The target is the DUF7673 domain-containing protein from Pseudomonadota, and the binder is a 64-residue minibinder.

Target sequence: METTQLEALKRLWVIAQGTSGQCRRVAGFLLCLYNGQRFPFDMTEFRGLDSDIFKDCLQVLILDYNPKKEIHELLNLSSNDFEKLAIDWQIEAKNN

Starting binder: PPPYRRRKGRFYSEEDFLEALKQALEIVKERVDADPDGEDAEELEELAEELDEIVEDLEEELAS

The two are predicted to dock like this:
Amino acid sequence: METTQLEALKRLWVIAQGTSGQCRRVAGFLLCLYNGQRFPFDMTEFRGLDSDIFKDCLQVLILDYNPKKEIHELLNLSSNDFEKLAIDWQIEAKNN
Amino acid sequence: PPPYRRRKGRFYSEEDFLEALKQALEIVKERVDADPDGEDAEELEELAEELDEIVEDLEEELAS
């Protein structure tokens, strides 16, 4: 029964595949939910999002508080899809 | 198995998630304050209430 929150997550995934500065911010947010140790996200980046996108991010934060599955599993994706997202945006993992 | 609240490898810790929620709430309040009659204000306030409940739950858990 996470239909509203799951739909928000699906919309964000589509947005993350785009090419704008907002798309990069969304990609960074999703990568943090996937693996926040490797992909830290500065929440102040939310200030650069249009209202509809920001509200979707808030719904996903609520979903991620008590998740049923990993974020990539909720999307019916694999970890490889998120690793490719990071490569495509040149978002460097925090390994050091 | 019980519902998972926080998993290893997401936000670094429950403290990190709590801080992230507080930052998100600050931004919600800023947007509502900047345009309280705007078409988004009601929904943002509803989301803020939901986020506040989570913040309260996490603060209670961390205090216990």

Every call on binding below is a prediction that rests on a computed score for a modelled interface; the structures are modelled too, and nothing here has been measured.

## Variant 1: p.Tyr4Pro/p.Arg5Leu

For this binder, p.Tyr4Pro/p.Arg5Leu is predicted to be binding-neutral. The comparison is with the starting design, which is the first running best and stays so. Both residues sit in helix 1, near the binder's N-terminus. Tyr4 has no lasting contact with the target, and neither does the proline that replaces it. Arg5 lies against the target's Tyr65, and Leu5 loses that contact. A likely reading is that the arginine's contact at this edge is worth little, although a paired change could also hide two small effects that cancel.

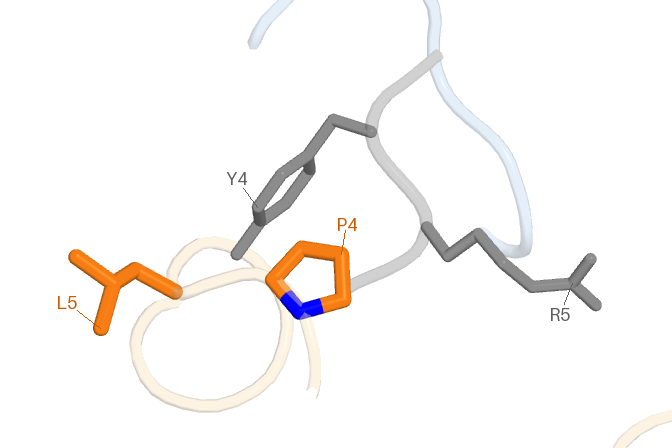
Close-up of p.Tyr4Pro/p.Arg5Leu, with the old side chains in gray and the new ones in orange; target residues would be blue, but none is close enough to be drawn. These views use one predicted model apiece and draw its polar contacts as dashes; a bond that most other predictions lack is treated as absent in the text.

## Variant 2: p.Arg5Leu

Change: p.Arg5Leu. Predicted effect on the binder's hold on the target: neither tighter nor looser. The running best is still the starting design. This is the helix 1 substitution from the previous variant, now on its own. Arg5 rests on the target's Tyr65; Leu5 only grazes Tyr65 and the neighboring Asn66. Leucine gives up a positive charge and some reach, yet the prediction hardly moves. That suggests the arginine's contact with Tyr65 contributes little here.

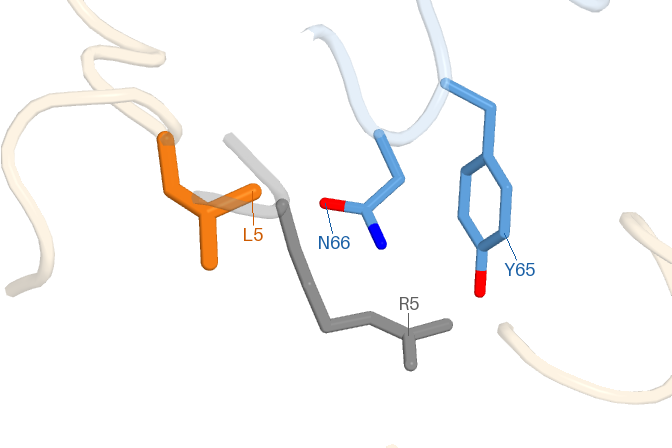
Close-up of p.Arg5Leu, with the old binder laid onto the new pose and the target's Tyr65 and Asn66 drawn.

## Variant 3: p.Ile27Val

The predicted verdict on p.Ile27Val is unchanged binding, so the running best keeps its isoleucine. Residue 27 is in helix 2, facing the target's Phe46, Arg47 and Phe54. Valine touches the same residues, and elsewhere the binder's Gln23 picks up a side-chain hydrogen bond to the backbone of the target's Met43. Valine is one carbon smaller than isoleucine but just as greasy and also branched, which probably explains why the surface accepts either.

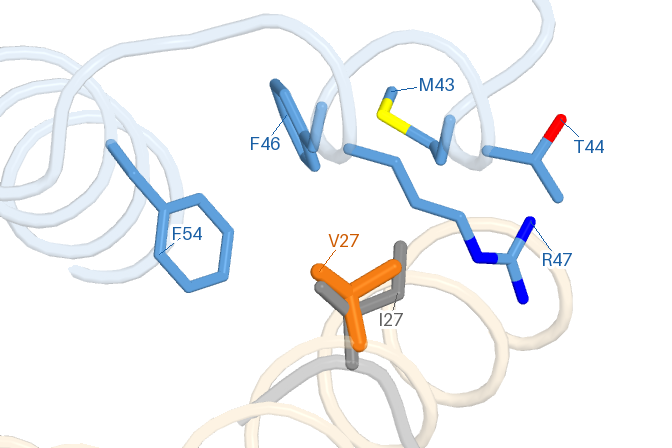
Close-up of p.Ile27Val, with the target's Met43, Thr44, Phe46, Arg47 and Phe54 drawn.

## Variant 4: p.Arg5Glu/p.Glu61Arg

p.Arg5Glu/p.Glu61Arg in the binder, when compared with the running best, is predicted to produce equivalent binding. The starting design therefore still leads. The pair swaps charges between helix 1 and the far end of helix 3. Glu5 loses the contact Arg5 has with the target's Tyr65, while Arg61 brushes Tyr65, where Glu61 has no lasting contact. The binder's Asp57 also gains a hydrogen bond to Tyr65. These small exchanges may offset one another, but the pair can't show what either substitution does alone.

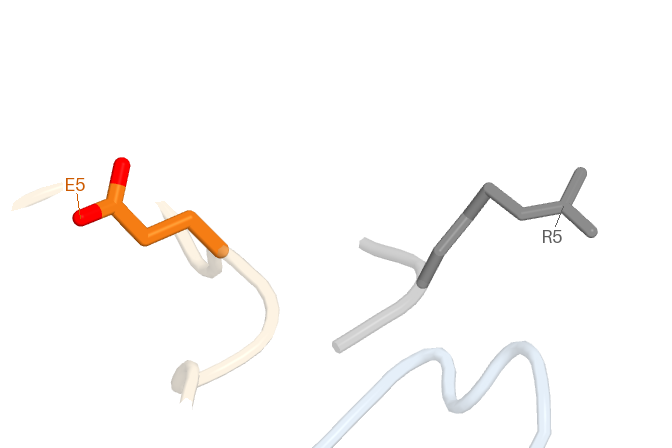
Close-up of p.Arg5Glu, with the old binder laid onto the new pose and no target residue close enough to be drawn.

## Variant 5: p.Pro3Ser/p.Arg10Gly

For this binder, p.Pro3Ser/p.Arg10Gly is predicted to help binding, and by a clear margin. Ser3 and Gly10 are both carried forward in the new running best. Residue 3 is at the start of helix 1 and has no lasting target contact before or after. Residue 10 is in the loop between helices 1 and 2, where its backbone hydrogen-bonds to the backbone of the target's Gly36. Glycine keeps that bond, so the arginine side chain is probably dispensable here.

The contacts don't explain the gain itself. The only other listed difference is a loss, as the binder's Ile27 no longer rests on the target's Phe46. Because the substitutions arrive together, neither can claim the credit.

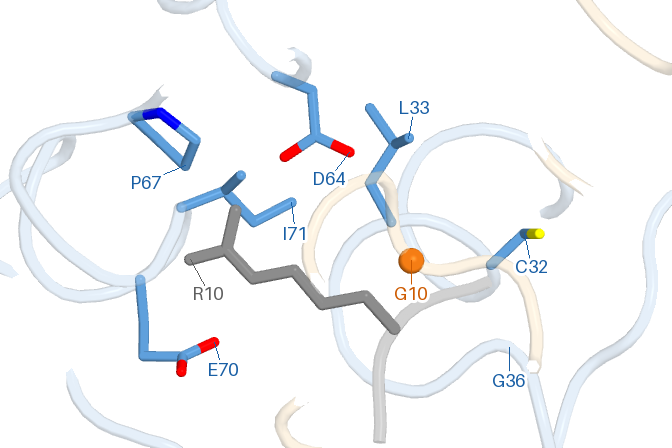
Close-up of p.Arg10Gly, with the target's Cys32, Leu33, Gly36, Asp64, Pro67, Glu70 and Ile71 drawn.

## Variant 6: p.Ile54Ala

Change: p.Ile54Ala. Predicted effect on the binder's hold on the target: looser, plainly so. The running best, now with Ser3 and Gly10, keeps Ile54. This residue is in helix 3 and fits against the target's Ile62 and Tyr65. Alanine still touches Tyr65 but no longer makes contact with Ile62. The likely cause is size: alanine is nonpolar too, but too short to cover the same greasy patch. As a single substitution, this is a clean result for the position.

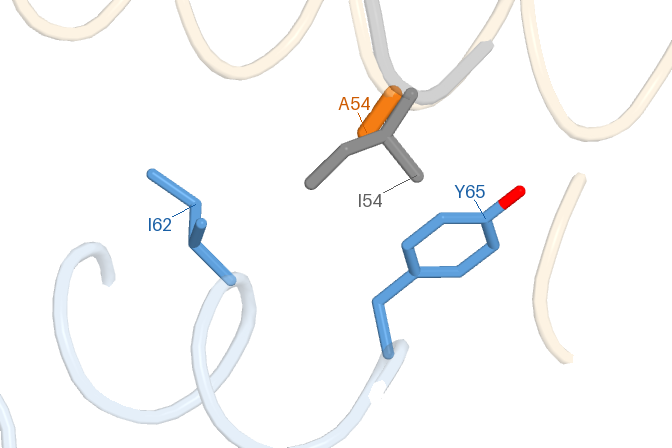
Close-up of p.Ile54Ala, with the target's Ile62 and Tyr65 drawn.

## Variant 7: p.Tyr4Pro/p.Arg7Pro

The predicted verdict on p.Tyr4Pro/p.Arg7Pro is reduced binding, so neither proline is kept. Both positions are in helix 1, and in the running best neither has a lasting contact with the target. That is equally true of the prolines, so the contacts give no reason for the loss. One possibility is that proline, which can't donate a backbone hydrogen bond, disturbs the helix from within. Pro4 looked harmless alongside Leu5 in the first variant, which points suspicion at Pro7, but no variant tests Pro7 alone.

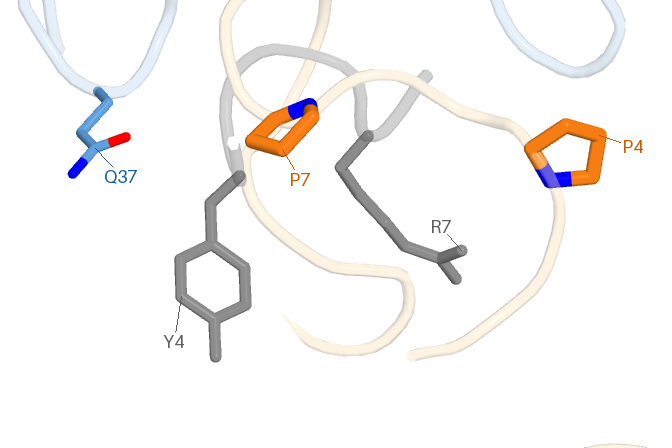
Close-up of p.Tyr4Pro/p.Arg7Pro, with the target's Gln37 drawn.

## Variant 8: p.Ala24Leu/p.Val28Gln

p.Ala24Leu/p.Val28Gln in the binder, when compared with the running best, is predicted to produce much looser binding. The running best stays as it is. Both residues are on the target-facing side of helix 2. Ala24 sits lightly among the target's Met43, Phe46, Phe54, Leu58 and Leu61, whereas Leu24 presses firmly on most of them. Val28 covers Phe54 and Leu58, and Gln28 keeps only Phe54.

More contact at residue 24 therefore comes with a worse prediction. Perhaps the leucine is too bulky for a space that fits alanine, but the polar glutamine may share the blame, and this pair can't separate them.

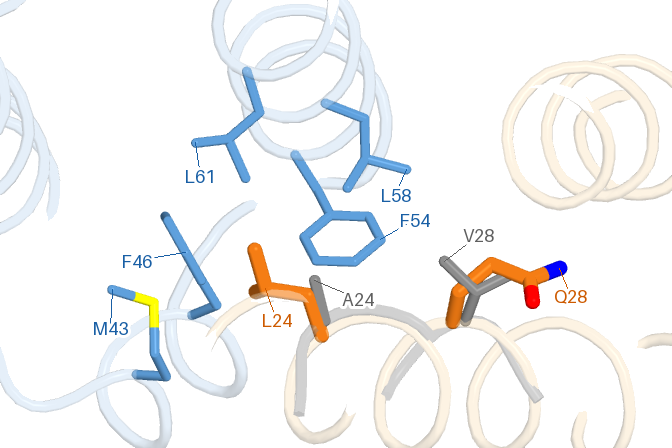
Close-up of p.Ala24Leu/p.Val28Gln, with the target's Met43, Phe46, Phe54, Leu58 and Leu61 drawn.

## Variant 9: p.Leu25Ile

For this binder, p.Leu25Ile is predicted to be binding-neutral, and the running best keeps Leu25. The residue is in helix 2 but has no lasting contact with the target, and the isoleucine has none either. The two side chains have the same atoms in a different branching pattern, so greasiness and size barely change. With no contact made or lost, a flat result is what one would expect.

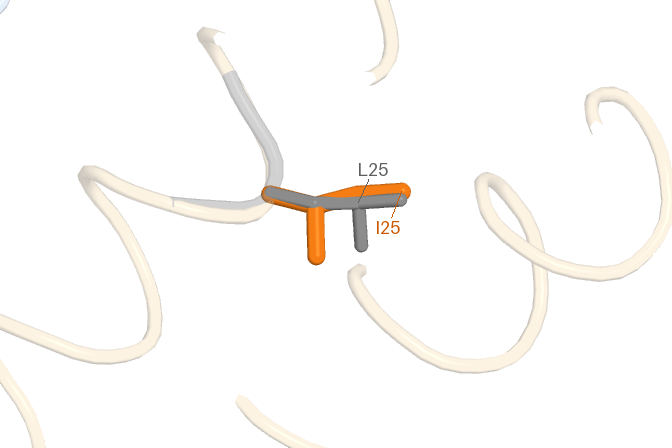
Close-up of p.Leu25Ile, with no target residue close enough to be drawn.

## Variant 10: p.Val28Ala/p.Glu30Gln

Change: p.Val28Ala/p.Glu30Gln. Predicted effect on the binder's hold on the target: neither tighter nor looser. The running best is unchanged. Both residues are in helix 2. Val28 touches the target's Phe54 and Leu58, and the smaller Ala28 keeps only Phe54. Glu30 forms a salt bridge with the target's Arg47; Gln30 has no charge but still hydrogen-bonds to it. Elsewhere, the binder's Asp40 settles against the target's Ser51.

The retained polar link to Arg47 may be enough at residue 30. Losing Leu58 at residue 28 also happens in the Gln28 variant, so that loss alone looks like a poor explanation for the large drop there.

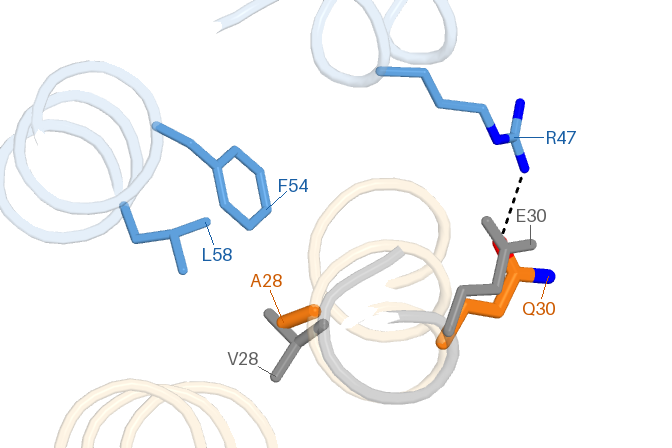
Close-up of p.Val28Ala/p.Glu30Gln, with the target's Arg47, Phe54 and Leu58 drawn.

## Variant 11: p.Leu51Glu

The predicted verdict on p.Leu51Glu is reduced binding, and the running best keeps Leu51. This helix 3 residue lies over the target's Leu58 and Ile62. Glutamate stays against both, and the binder's Ile27 even regains contact with the target's Phe46, so a tally of neighbors would miss the problem. The likelier issue is chemical character: a negatively charged group placed against two greasy side chains gets no suitable partner from them.

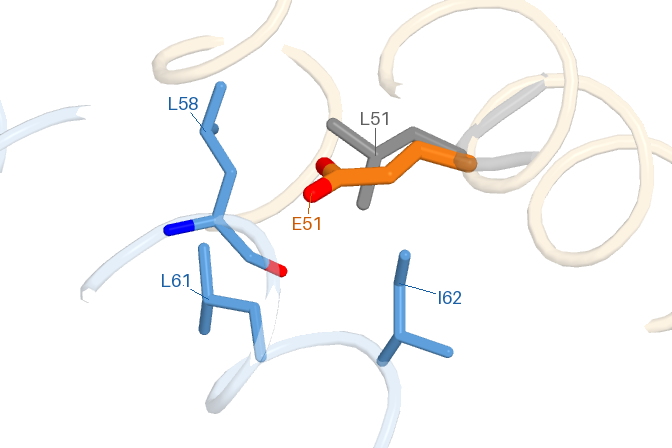
Close-up of p.Leu51Glu, with the target's Leu58, Leu61 and Ile62 drawn.

## Variant 12: p.Arg6Ser

p.Arg6Ser in the binder, when compared with the running best, is predicted to produce equivalent binding. Arg6 stays in the running best. It sits in helix 1 and forms a salt bridge with the target's Glu70; in the starting design its partner is the target's Asp64 instead. Ser6 is short and uncharged, and it makes no lasting contact. Losing a salt bridge without a predicted penalty suggests that this one adds little, perhaps because the pairing is loose enough to change partners.

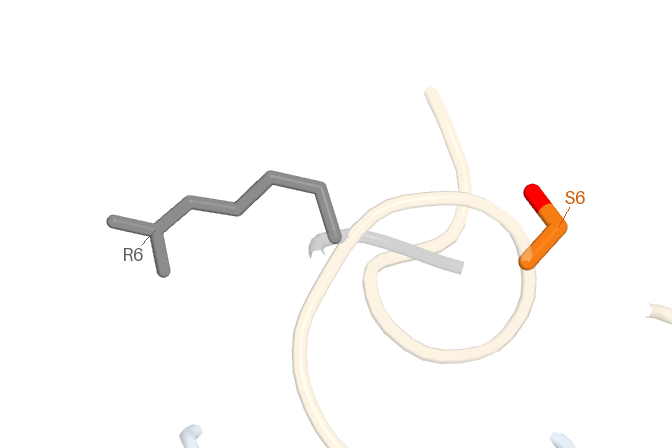
Close-up of p.Arg6Ser, with the old binder laid onto the new pose and no target residue close enough to be drawn.

## Variant 13: p.Ala24Leu/p.Ile27Arg

For this binder, p.Ala24Leu/p.Ile27Arg is predicted to hinder binding, and severely. The running best keeps both original residues in helix 2. Leu24 again leans more heavily than alanine on the target, here on Phe46, Phe54, Leu58 and Leu61. Ile27 touches Arg47 and Phe54; Arg27 still reaches Phe54 but puts its positive charge near that of the target's Arg47.

Repulsion between those charges is a plausible contributor. Leu24 is also present in both of the severe losses so far, each time with a different partner, which strengthens the case against it without isolating it.

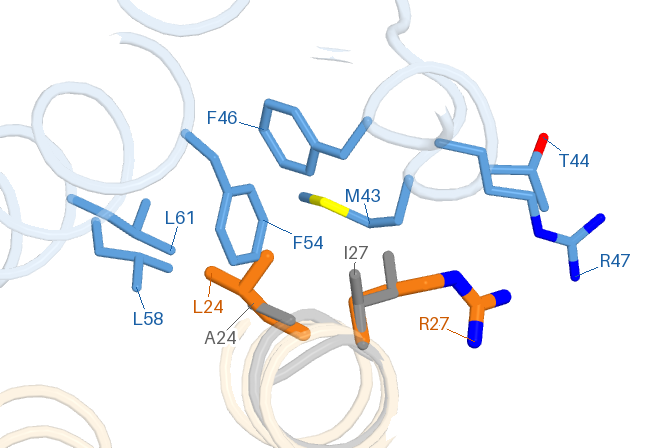
Close-up of p.Ala24Leu/p.Ile27Arg, with the target's Met43, Thr44, Phe46, Arg47, Phe54, Leu58 and Leu61 drawn.

## Variant 14: p.Phe11Tyr/p.Ile27Leu

Change: p.Phe11Tyr/p.Ile27Leu. Predicted effect on the binder's hold on the target: neither tighter nor looser. The running best stays put. Phe11, in the loop before helix 2, rests on the target's Cys32, and Tyr11 touches both Cys32 and Leu33. In helix 2, Leu27 keeps Arg47 and Phe54 and adds Met43 and Phe46. Against that, the binder's Leu51 loses its contact with the target's Leu58. Both substitutions preserve the general character of the side chain, aromatic at 11 and aliphatic at 27, which may be why the pair is tolerated.

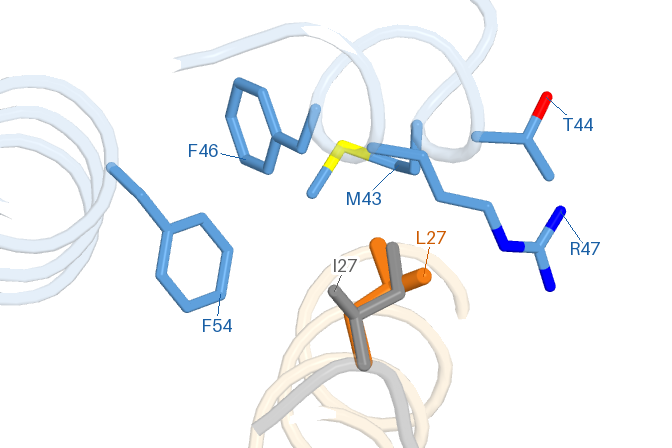
Close-up of p.Ile27Leu, with the target's Met43, Thr44, Phe46, Arg47 and Phe54 drawn.

## Variant 15: p.Tyr12Pro

The predicted verdict on p.Tyr12Pro is improved binding, a clear step up. Pro12 joins Ser3 and Gly10 in the new running best. Residue 12 is in the loop between helices 1 and 2, where Tyr12 lies against the target's Gln37. Proline keeps that contact and adds the neighboring Gly36. A compact, rigid residue may simply suit this loop better than a large aromatic one. Since this is a single substitution, the predicted gain belongs to it.

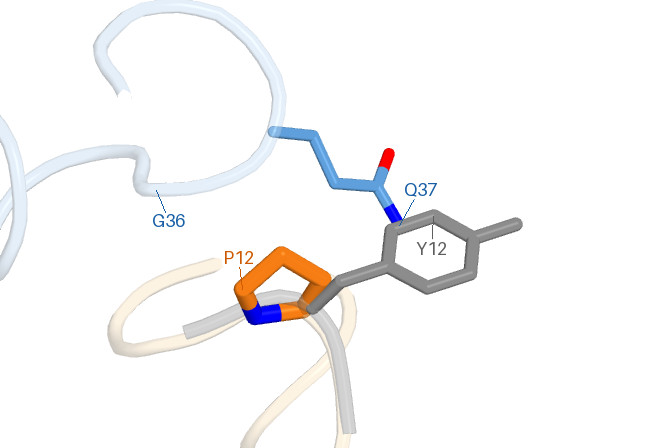
Close-up of p.Tyr12Pro, with the target's Gly36 and Gln37 drawn.

## Variant 16: p.Arg5Leu

p.Arg5Leu in the binder, when compared with the running best, is predicted to produce equivalent binding. Arg5 therefore remains. This is the helix 1 substitution from the second variant, now tried with Ser3, Gly10 and Pro12 in place. In this background Arg5 no longer has a lasting contact with the target, and Leu5 doesn't gain one. With nothing at the interface to lose, the flat prediction is unsurprising, and it matches the earlier result.

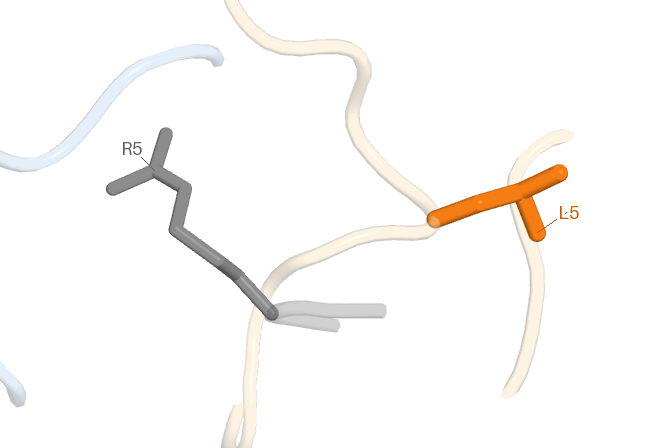
Close-up of p.Arg5Leu, with the old binder laid onto the new pose and no target residue close enough to be drawn.

## Variant 17: p.Asp57Glu

For this binder, p.Asp57Glu is predicted to be binding-neutral, so Asp57 stays in the running best. The residue is in helix 3, where Asp57 makes only light contact with the target's Tyr65. Glutamate has the same charge on a longer side chain, and it hydrogen-bonds to Tyr65. The binder's Tyr4 also gains a hydrogen bond to the target's Asp64, but Phe17 and Leu21 both lose contact with the target's Leu61. The new polar contacts may be paid for by that lost greasy contact.

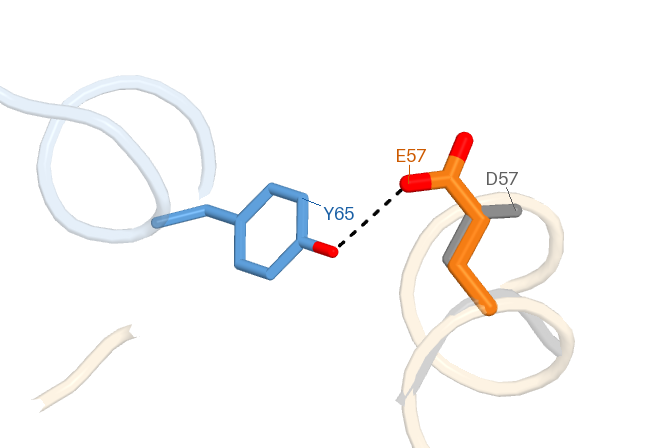
Close-up of p.Asp57Glu, with the target's Tyr65 drawn.

## Variant 18: p.Glu50Arg

Change: p.Glu50Arg. Predicted effect on the binder's hold on the target: neither tighter nor looser. The running best keeps Glu50. This helix 3 residue lies along the target's Ile62. Arginine keeps that contact and adds a hydrogen bond to the target's Gln59, yet the prediction stays flat despite a full reversal of charge. Gln59 is uncharged, so it may offer little reason to prefer either sign.

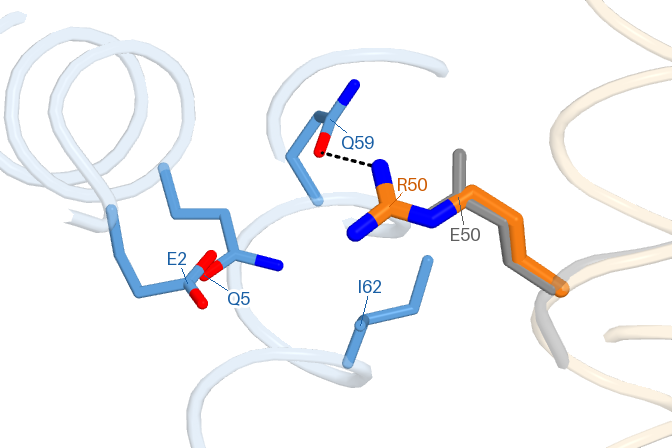
Close-up of p.Glu50Arg, with the target's Glu2, Gln5, Gln59 and Ile62 drawn.

## Where it ends up

The overall best is the running best set by p.Tyr12Pro. It differs from the starting design by p.Pro3Ser/p.Arg10Gly/p.Tyr12Pro, and it is predicted to bind far better than that design, with a confidently modelled interface.

Final binder: PPSYRRRKGGFPSEEDFLEALKQALEIVKERVDADPDGEDAEELEELAEELDEIVEDLEEELAS

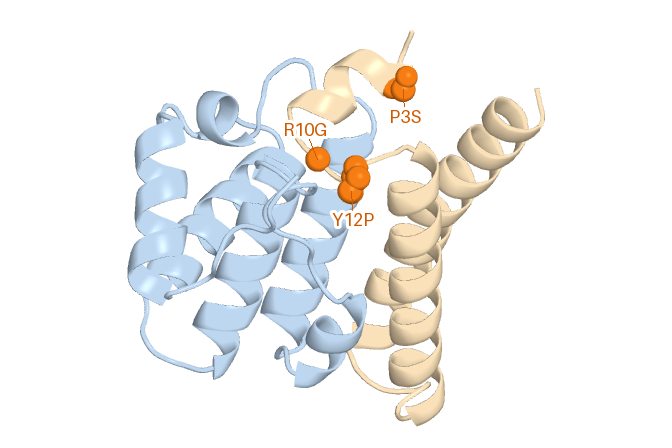
The whole final complex, with the target in pale blue, the binder in pale orange, and the side chains that differ from the start shown as orange spheres.

## What this target wants from a binder

The predictions favor a greasy core on helices 2 and 3. At residue 54, a side chain with isoleucine's bulk is favored over alanine, so that it covers the target's Ile62 and Tyr65. At residue 51, leucine is favored over glutamate: touching Leu58 and Ile62 isn't enough if the side chain is charged.

Residue 27 accepts isoleucine or valine, and leucine also passes alongside Tyr11. Arginine is best avoided there, because the target's Arg47 is close by, although its only test includes Leu24. Keep residue 24 small. Leucine there accompanies both severe losses, though never alone. Residue 28 is less settled: alanine passes alongside Gln30, while glutamine has been tried only with Leu24.

In the loop, the predictions favor a compact proline at residue 12 and accept glycine at residue 10, where the backbone makes the bond to the target. Glycine's own share of the gain remains unknown, since it comes with Ser3. An aromatic residue at 11 suits the patch around the target's Cys32 and Leu33.

Around that core, polar partners help define the edge. Residue 30 can be glutamate or, at least beside Ala28, glutamine, facing Arg47. In the final model, Arg31 hydrogen-bonds to the target's backbone, while Asp40 and Glu43 pair with the target's Lys55. Those three are never varied, so their importance is inferred from contacts alone.

Helix 1 offers little to gain from swapping side chains at residues 5 and 6, but a proline at residue 7 is a risk. Residues 50 and 57 in helix 3 are similarly forgiving in the changes tried. The broader lesson is that extra contacts don't guarantee a better prediction: fit and chemical character matter more than how much is touched.